Reading the interface between a nanobody and a bacterial tautomerase

We begin with a nanobody, a single antibody domain, set against a bacterial tautomerase. All structures and binding outcomes here are predictions, and none has been measured in an assay. Residues are numbered sequentially along each chain, not by an antibody scheme.

Target: MPYLQLDVPTRYPVELKRQAALRFAALYARIMQTSIDRVTVGFRELGEGNLWSALGGEPEPAAILMCDVRSGRPPEQRAELAQALIDICVELLGLRSDRLVVEFTQHTGDEMYRAAGGWGPDWSKVEAETNTSV

Starting binder: QVQLQESGGGLVQAGGSLRLSCAGSGRTSEINIMAWFRQAPGKEREFVSSINLGTGATVYRDSVKGRFTIARDNAANAVYLQMNSLKPEDTAVYYCAAMSVARGRKYWGQGTQVTVSS

Predicted complex (target, then binder):
């Protein structure tokens, strides 16, 4: 199950975060060719002075979006997703694209576990071809 | 600092309309998002609507979608909330808020009363 976590130096209204989560999940489902109901979105609102990037030499406030996905997703697909998520962060959340990094982590099916059903399946190209876009 | 001043509140009959305004002054160049919140007596302050000043993107509380419209006027350094089809449950003090996303700061206006009578 993919997990998208946005770490930000501010706090947003819940309704704005709900809209962002919907947009993130819909983009993930479209670009990654999977069901929207598989996506989890988290927000870590760290506040002023608690998230910095030294990119460019001087520390400045920044944001990080962590994307945990199943192994095997092609790099070009992940790059398309990263750009689309950045665009939403700029458009809806007022973040700067030059102060936002997307980090991917990857796992196999036997690194995600649920009480109902146990371990999850690995990703494969066949799964992507059988999922329906929304 | 940023100072916000609301105006346009008042008494209106159910089904009527009002337009709220929020003018910003001070160091407004760092403000990314402006929003309206409201608070009825005995209730917590709740989100109504927001607009990204740079992109124009808007978000609405579900109960006001289709009835309320937030808009910006960058030349006047202001935002507006057009409230149509007003209901008695919209009665509240309406607050303007401004957000500096990069600094993690919020600024609040003093509030303006909206009263919707049956």
């Amino acid at each position: 199950m993919p997990y998208l976590q946005l770490d930000v130096p501010t706090r947003y209204p819940v309704e704005l975060k709900r809209q962002a989560a919907l947009r993130f999940a819909a983009l993930y489902a479209r670009i990654m060719q999977t069901s929207i109901d598989r996506v989890t979105v988290g927000f870590r609102e760290l506040g002023e002075g608690n998230l910095w990037s030294a990119l460019g030499g001087e520390p400045e406030p920044a944001a990080i979006l962590m994307c945990d996905v199943r192994s095997g997703r092609p790099p070009e697909q992940r790059a398309e997703l990263a750009q689309a998520l950045i665009d939403i962060c700029v458009e809806l959340l007022g973040l700067r694209s030059d102060r936002l990094v997307v980090e991917f982590t990857q796992h196999t099916g036997d690194e995600m576990y649920r009480a109902a059903g146990g371990w999850g399946p690995d990703w494969s190209k066949v799964e992507a071809e059988t999922n329906t876009s929304v | 600092q940023v100072q916000l001043q609301e105006s346009g509140g008042g008494l209106v009959q159910a089904g009527g309309s009002l337009r709220l305004s929020c003018a910003g002054s001070g160091r407004t160049s760092e403000i990314n998002i402006m929003a309206w919140f409201r608070q009825a007596p005995g209730k917590e302050r709740e989100f109504v609507s927001s607009i990204n000043l740079g992109t124009g993107a808007t978000v609405y509380r579900d109960s006001v979608k289709g009835r309320f419209t937030i808009a910006r006027d960058n030349a006047a350094n202001a935002v507006y909330l057009q409230m149509n089809s007003l209901k008695p449950e919209d009665t509240a003090v309406y607050y303007c808020a401004a957000m500096s996303v990069a600094r993690g700061r919020k600024y609040w206006g003093q509030g303006t009363q909206v009263t919707v009578s049956s």

The binder's CDR2 loop lies against two target helices. Its Asn52 and Thr55 hydrogen-bond to the backbone around target Glu91, and its Val59 rests on target Glu15, Leu16 and Gln19. In CDR1, Ile33 touches target Leu93. The framework contributes Phe37 and Phe47 against target Pro13, while Arg61 and Asp62 form salt bridges with target Glu15 and Arg18. In CDR3, Met99 and Val101 cover the loop around target Tyr12, and Arg105 pairs with target Glu48. Each round makes substitutions in the parent, the best design so far, and is compared with it.

Round 1. If I33A and V59Y were made, binding would probably be severely compromised. The variant cannot be placed reliably on the target, so there are no new contacts to read. Alanine may be too short to reach target Leu93, or tyrosine too bulky for valine's place against the helix.

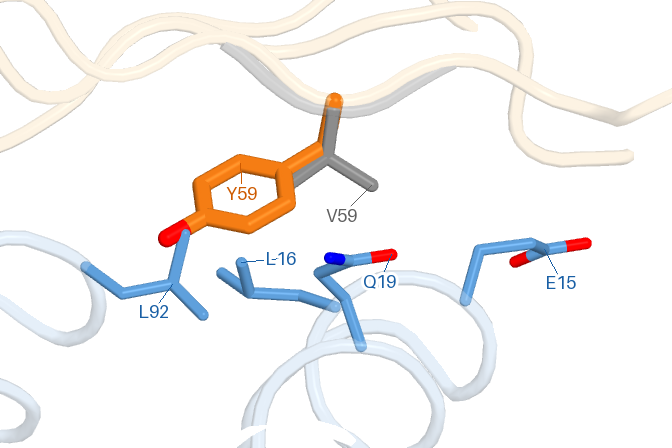
V59Y, overlaid on the parent's pose near target Glu15, Leu16, Gln19 and Leu92, with the old side chain gray, the new one orange and target residues blue. The close-ups each come from a single predicted structure, whose polar contacts are dashed; the discussion ignores those that don't recur across predictions.

Round 2. The S100A and A102F changes in CDR3 are predicted to help binding. Ala102 only grazes the target, whereas Phe102 lies against target Pro61, Ala62, Leu95, Arg96 and Arg99. Binder Asn32 also gains a hydrogen bond to the backbone of target Gly94. Aromatic rings suit proline and the flat faces of arginine, and position 100 loses only a faint contact, so the ring is the likelier cause, although it is not tested alone. This variant becomes the parent.

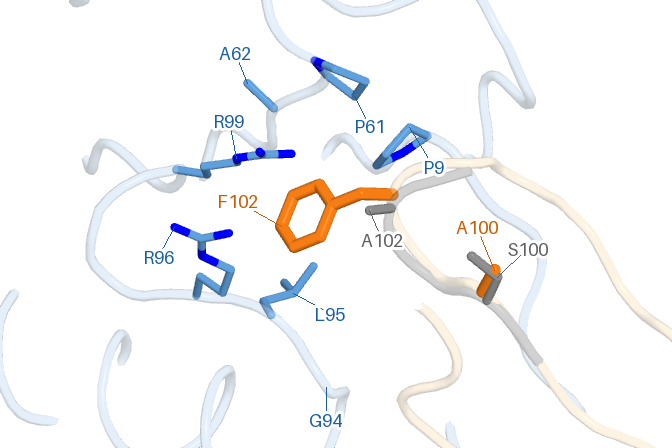
A102F and S100A, with target Pro61, Ala62, Leu95, Arg96 and Arg99.

Round 3. Against the target, the N52H and V101Y form is predicted to perform far worse than the parent. No dependable pose emerges. The parent's Asn52 bonds to the backbone of target Val90 and Glu91, and its Val101 fits against target Thr10 and Tyr12. A ring could plausibly crowd either site.

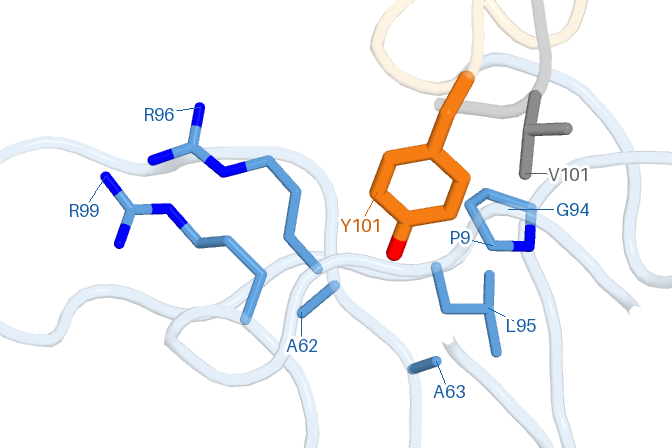
V101Y, with target Pro9, Gly94, Leu95 and Arg96.

Round 4. With I33V and F102W, binding would probably be compromised. Tryptophan keeps phenylalanine's partners and adds target Pro9 and Ala63. Valine, however, only brushes target Leu93 and Gly94, where isoleucine sits firmly, and the Asn32 hydrogen bond disappears. Wider contact at one site evidently need not improve the whole.

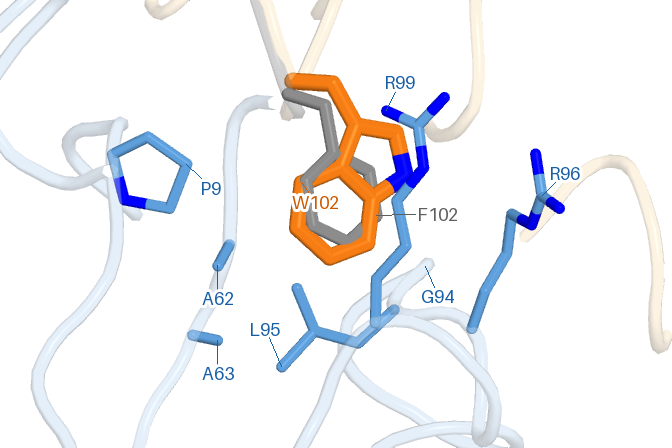
F102W, with target Pro9, Ala62, Ala63, Arg96 and Arg99.

Round 5. The F102Y and R105G changes are predicted to be roughly neutral for binding. Tyrosine preserves the ring contacts and adds hydrogen bonds to the backbone of target Arg96 and Arg99, while glycine gives up the salt bridge to target Glu48. A gain and a loss may be cancelling. The parent stays.

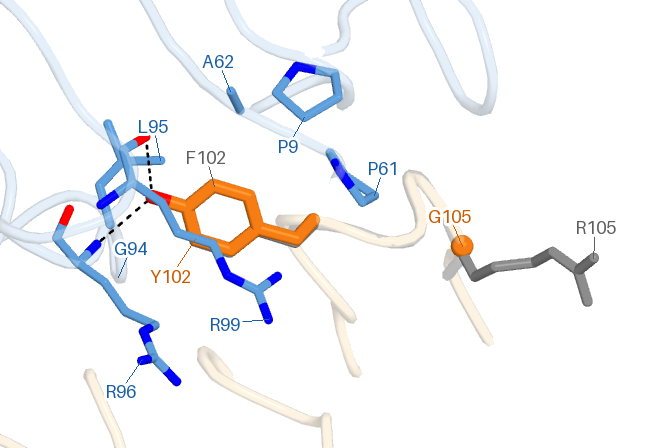
F102Y and R105G, with target Pro61, Ala62, Arg96 and Arg99.

Round 6. The L53P and F102Y form is expected to outperform the parent. Tyr102 again keeps the ring contacts and bonds to the backbone of target Arg96, this time with binder Arg105 still present. Neither leucine nor proline at CDR2 position 53 makes lasting contact, and binder Ile33 and Phe37 lose some packing. The hydroxyl is a reasonable explanation, but proline could also help by stiffening its loop. Both substitutions are carried forward.

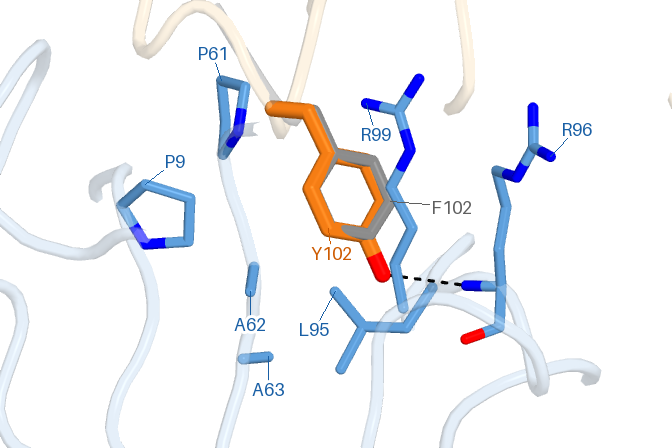
F102Y, with target Pro61, Ala62, Leu95, Arg96 and Arg99.

Round 7. If S50T and Y102K were made, binding would probably suffer greatly. CDR2 position 50 barely meets the target either way. Lys102 finds a salt bridge with target Glu60, but retains only Pro61 among tyrosine's partners. An exposed charge pair seems a poor exchange for a well-seated ring.

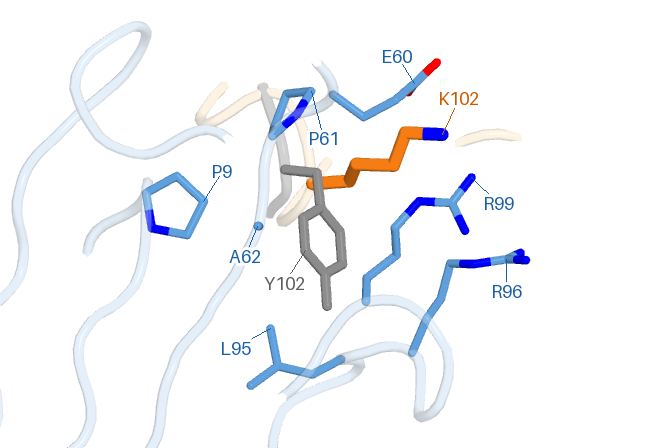
Y102K, with target Glu60, Pro61, Arg96 and Arg99.

Round 8. The Y102S and G104N changes are predicted to hurt binding. Asn104 improves on glycine's faint contacts, hydrogen-bonding to target Pro9 and Thr10. Serine, though, leaves the ring's site almost empty, and binder Asn32, Met99 and Val101 each lose a contact. The new polar bonds apparently cannot make up the difference.

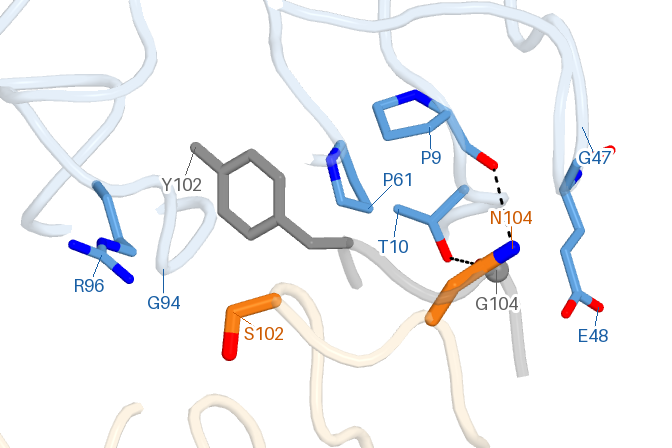
Y102S and G104N, with target Pro9, Thr10, Glu48, Pro61 and Arg96.

Round 9. The I33A and Y102L form is expected to fall far below the parent. Ala33 no longer reaches target Leu16 or Leu93. Leu102 covers much of tyrosine's site, but misses target Leu95 and cannot make the hydroxyl's bond. Binder Asp62 also ends up near the like charge of target Glu15. With both substituted sites weakened, we cannot apportion the loss.

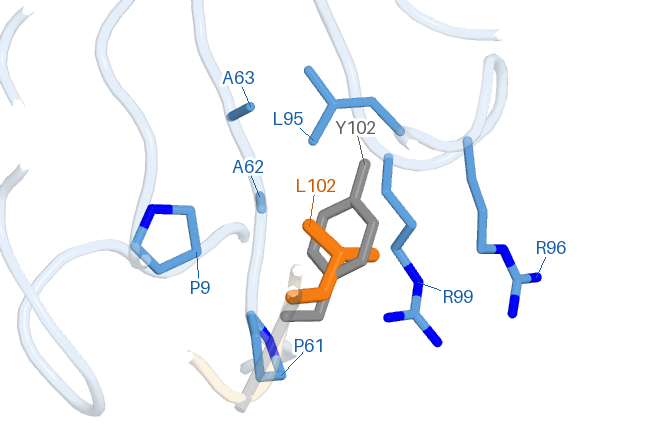
Y102L, with target Pro9, Pro61, Ala62, Leu95 and Arg96.

Round 10. Were N32Y and T55K made, binding would probably be badly compromised. Asn32 and Thr55 hydrogen-bond to the backbone of target Gly94 and Glu91 respectively, and neither replacement holds any contact. Lysine does not pair with the glutamate, despite their opposite charges. Short polar side chains seem better matched to this helix end.

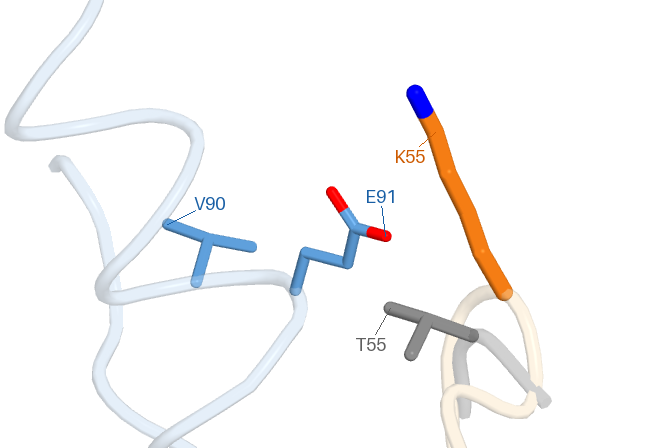
T55K, with target Val90 and Glu91.

Round 11. The I33T and V59Y changes are predicted to hurt binding greatly. Tyr59 keeps valine's partners and adds target Leu92, while the smaller, polar Thr33 scarcely touches the target. Binder Asn32, Asn52 and Thr55 each lose a backbone hydrogen bond. Perhaps the tyrosine levers these loops away, or they need isoleucine's support.

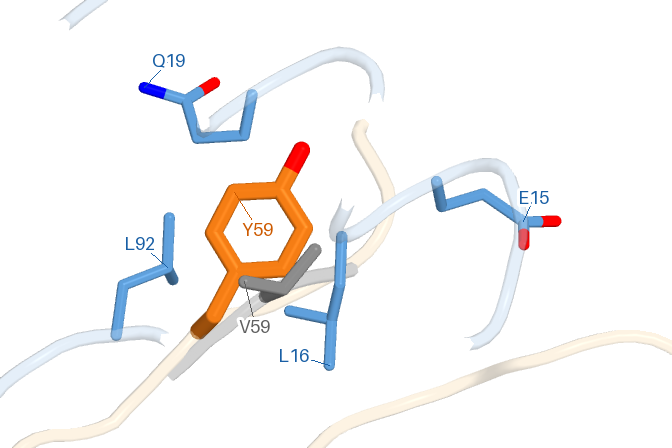
V59Y, with target Glu15, Leu16, Gln19 and Leu92.

Round 12. The Y102R and R105Q form is modelled as performing worse than the parent. Arg102 abandons most of the ring's contacts and places a positive charge beside target Arg96. Gln105 reduces the salt bridge with target Glu48 to a hydrogen bond. Both changes look electrostatically unfavorable.

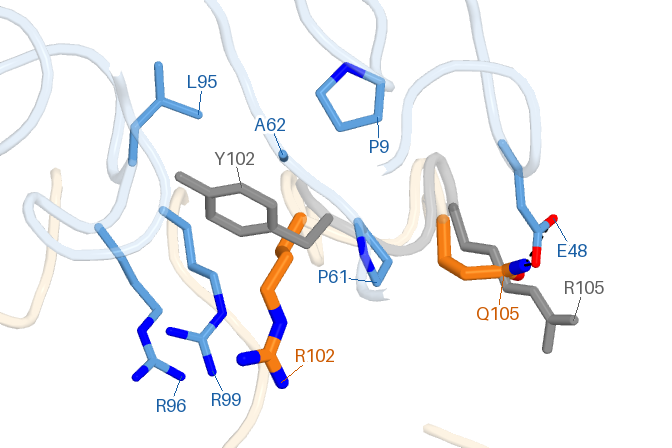
Y102R and R105Q, with target Glu48, Pro61, Arg96 and Arg99.

Round 13. With V101Q and R103S, binding would probably weaken. Gln101 trades valine's packing on target Thr10 and Tyr12 for a bond to the backbone of target Gly94, and binder Met99 also loses Tyr12. Position 103 remains marginal with either residue, so the lost nonpolar cover is the likelier explanation.

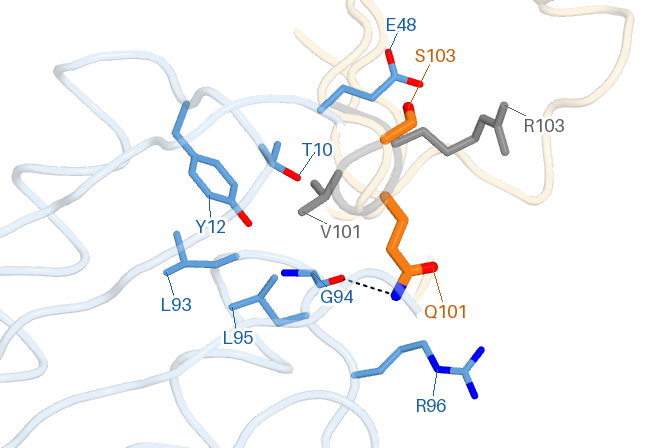
V101Q and R103S, with target Thr10, Tyr12, Glu48 and Gly94.

Round 14. The T55V and Y102S changes are expected to hurt binding severely. Valine has threonine's shape and still touches target Glu91, but has no hydroxyl to bond with its backbone. Ser102 again leaves the ring's site nearly vacant. The drop exceeds that of round 8, which suggests that the Thr55 hydroxyl matters, although Asn104 may have softened that earlier loss.

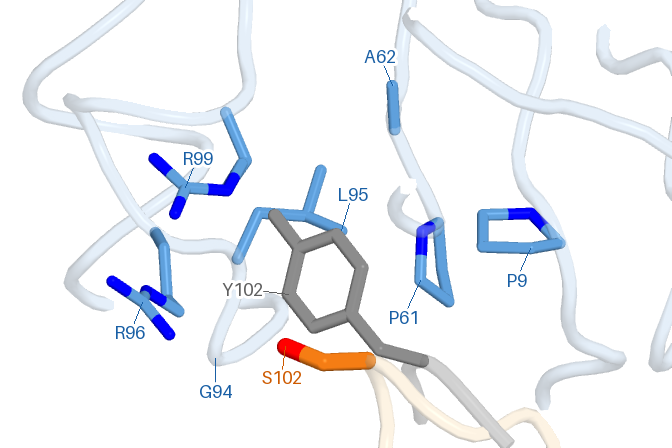
Y102S, with target Pro9, Pro61 and Arg96.

Round 15. Against the target, the T55S and V101R form is predicted to do far worse than the parent. Ser55 preserves threonine's contacts with target Glu91. Arg101 leaves target Thr10 and Tyr12 for Gly94 and Arg96, binder Met99 loses Tyr12, and binder Asn32 switches partners. This points, without proof, to a long, charged residue being a poor fit at position 101.

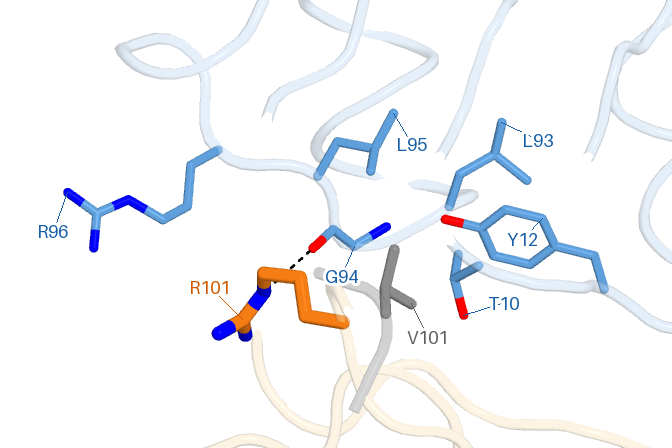
V101R, with target Thr10, Tyr12, Gly94 and Arg96.

The best design overall is that of round 6, which differs from the start by L53P, S100A and A102Y. It is predicted to bind far better than the starting nanobody, and its interface is modelled with confidence.

Final binder: QVQLQESGGGLVQAGGSLRLSCAGSGRTSEINIMAWFRQAPGKEREFVSSINPGTGATVYRDSVKGRFTIARDNAANAVYLQMNSLKPEDTAVYYCAAMAVYRGRKYWGQGTQVTVSS

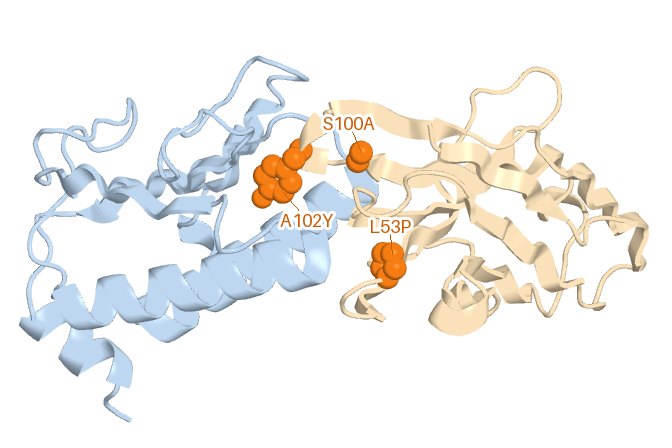
The whole final complex, with the target pale blue, the binder pale orange and the side chains that differ from the start shown as orange spheres.

What does this target want? Because the substitutions come in pairs, each preference is an inference. Most clearly, the predictions favor tyrosine or phenylalanine at binder position 102, against target Pro61, Ala62, Leu95, Arg96 and Arg99. They favor isoleucine at 33 and compact valines at 59 and 101, along with short hydrogen-bonding residues at 32, 52 and 55 to meet the target backbone from Val90 to Gly94. Binder Phe47 and Met99 supply further packing around target Pro13, and binder Arg61 and Arg105 supply salt bridges to target Glu15 and Glu48. The predictions argue against shrinking position 33, enlarging 59 or 101, giving up the backbone hydrogen bonds, or putting a small, aliphatic or positively charged residue at 102.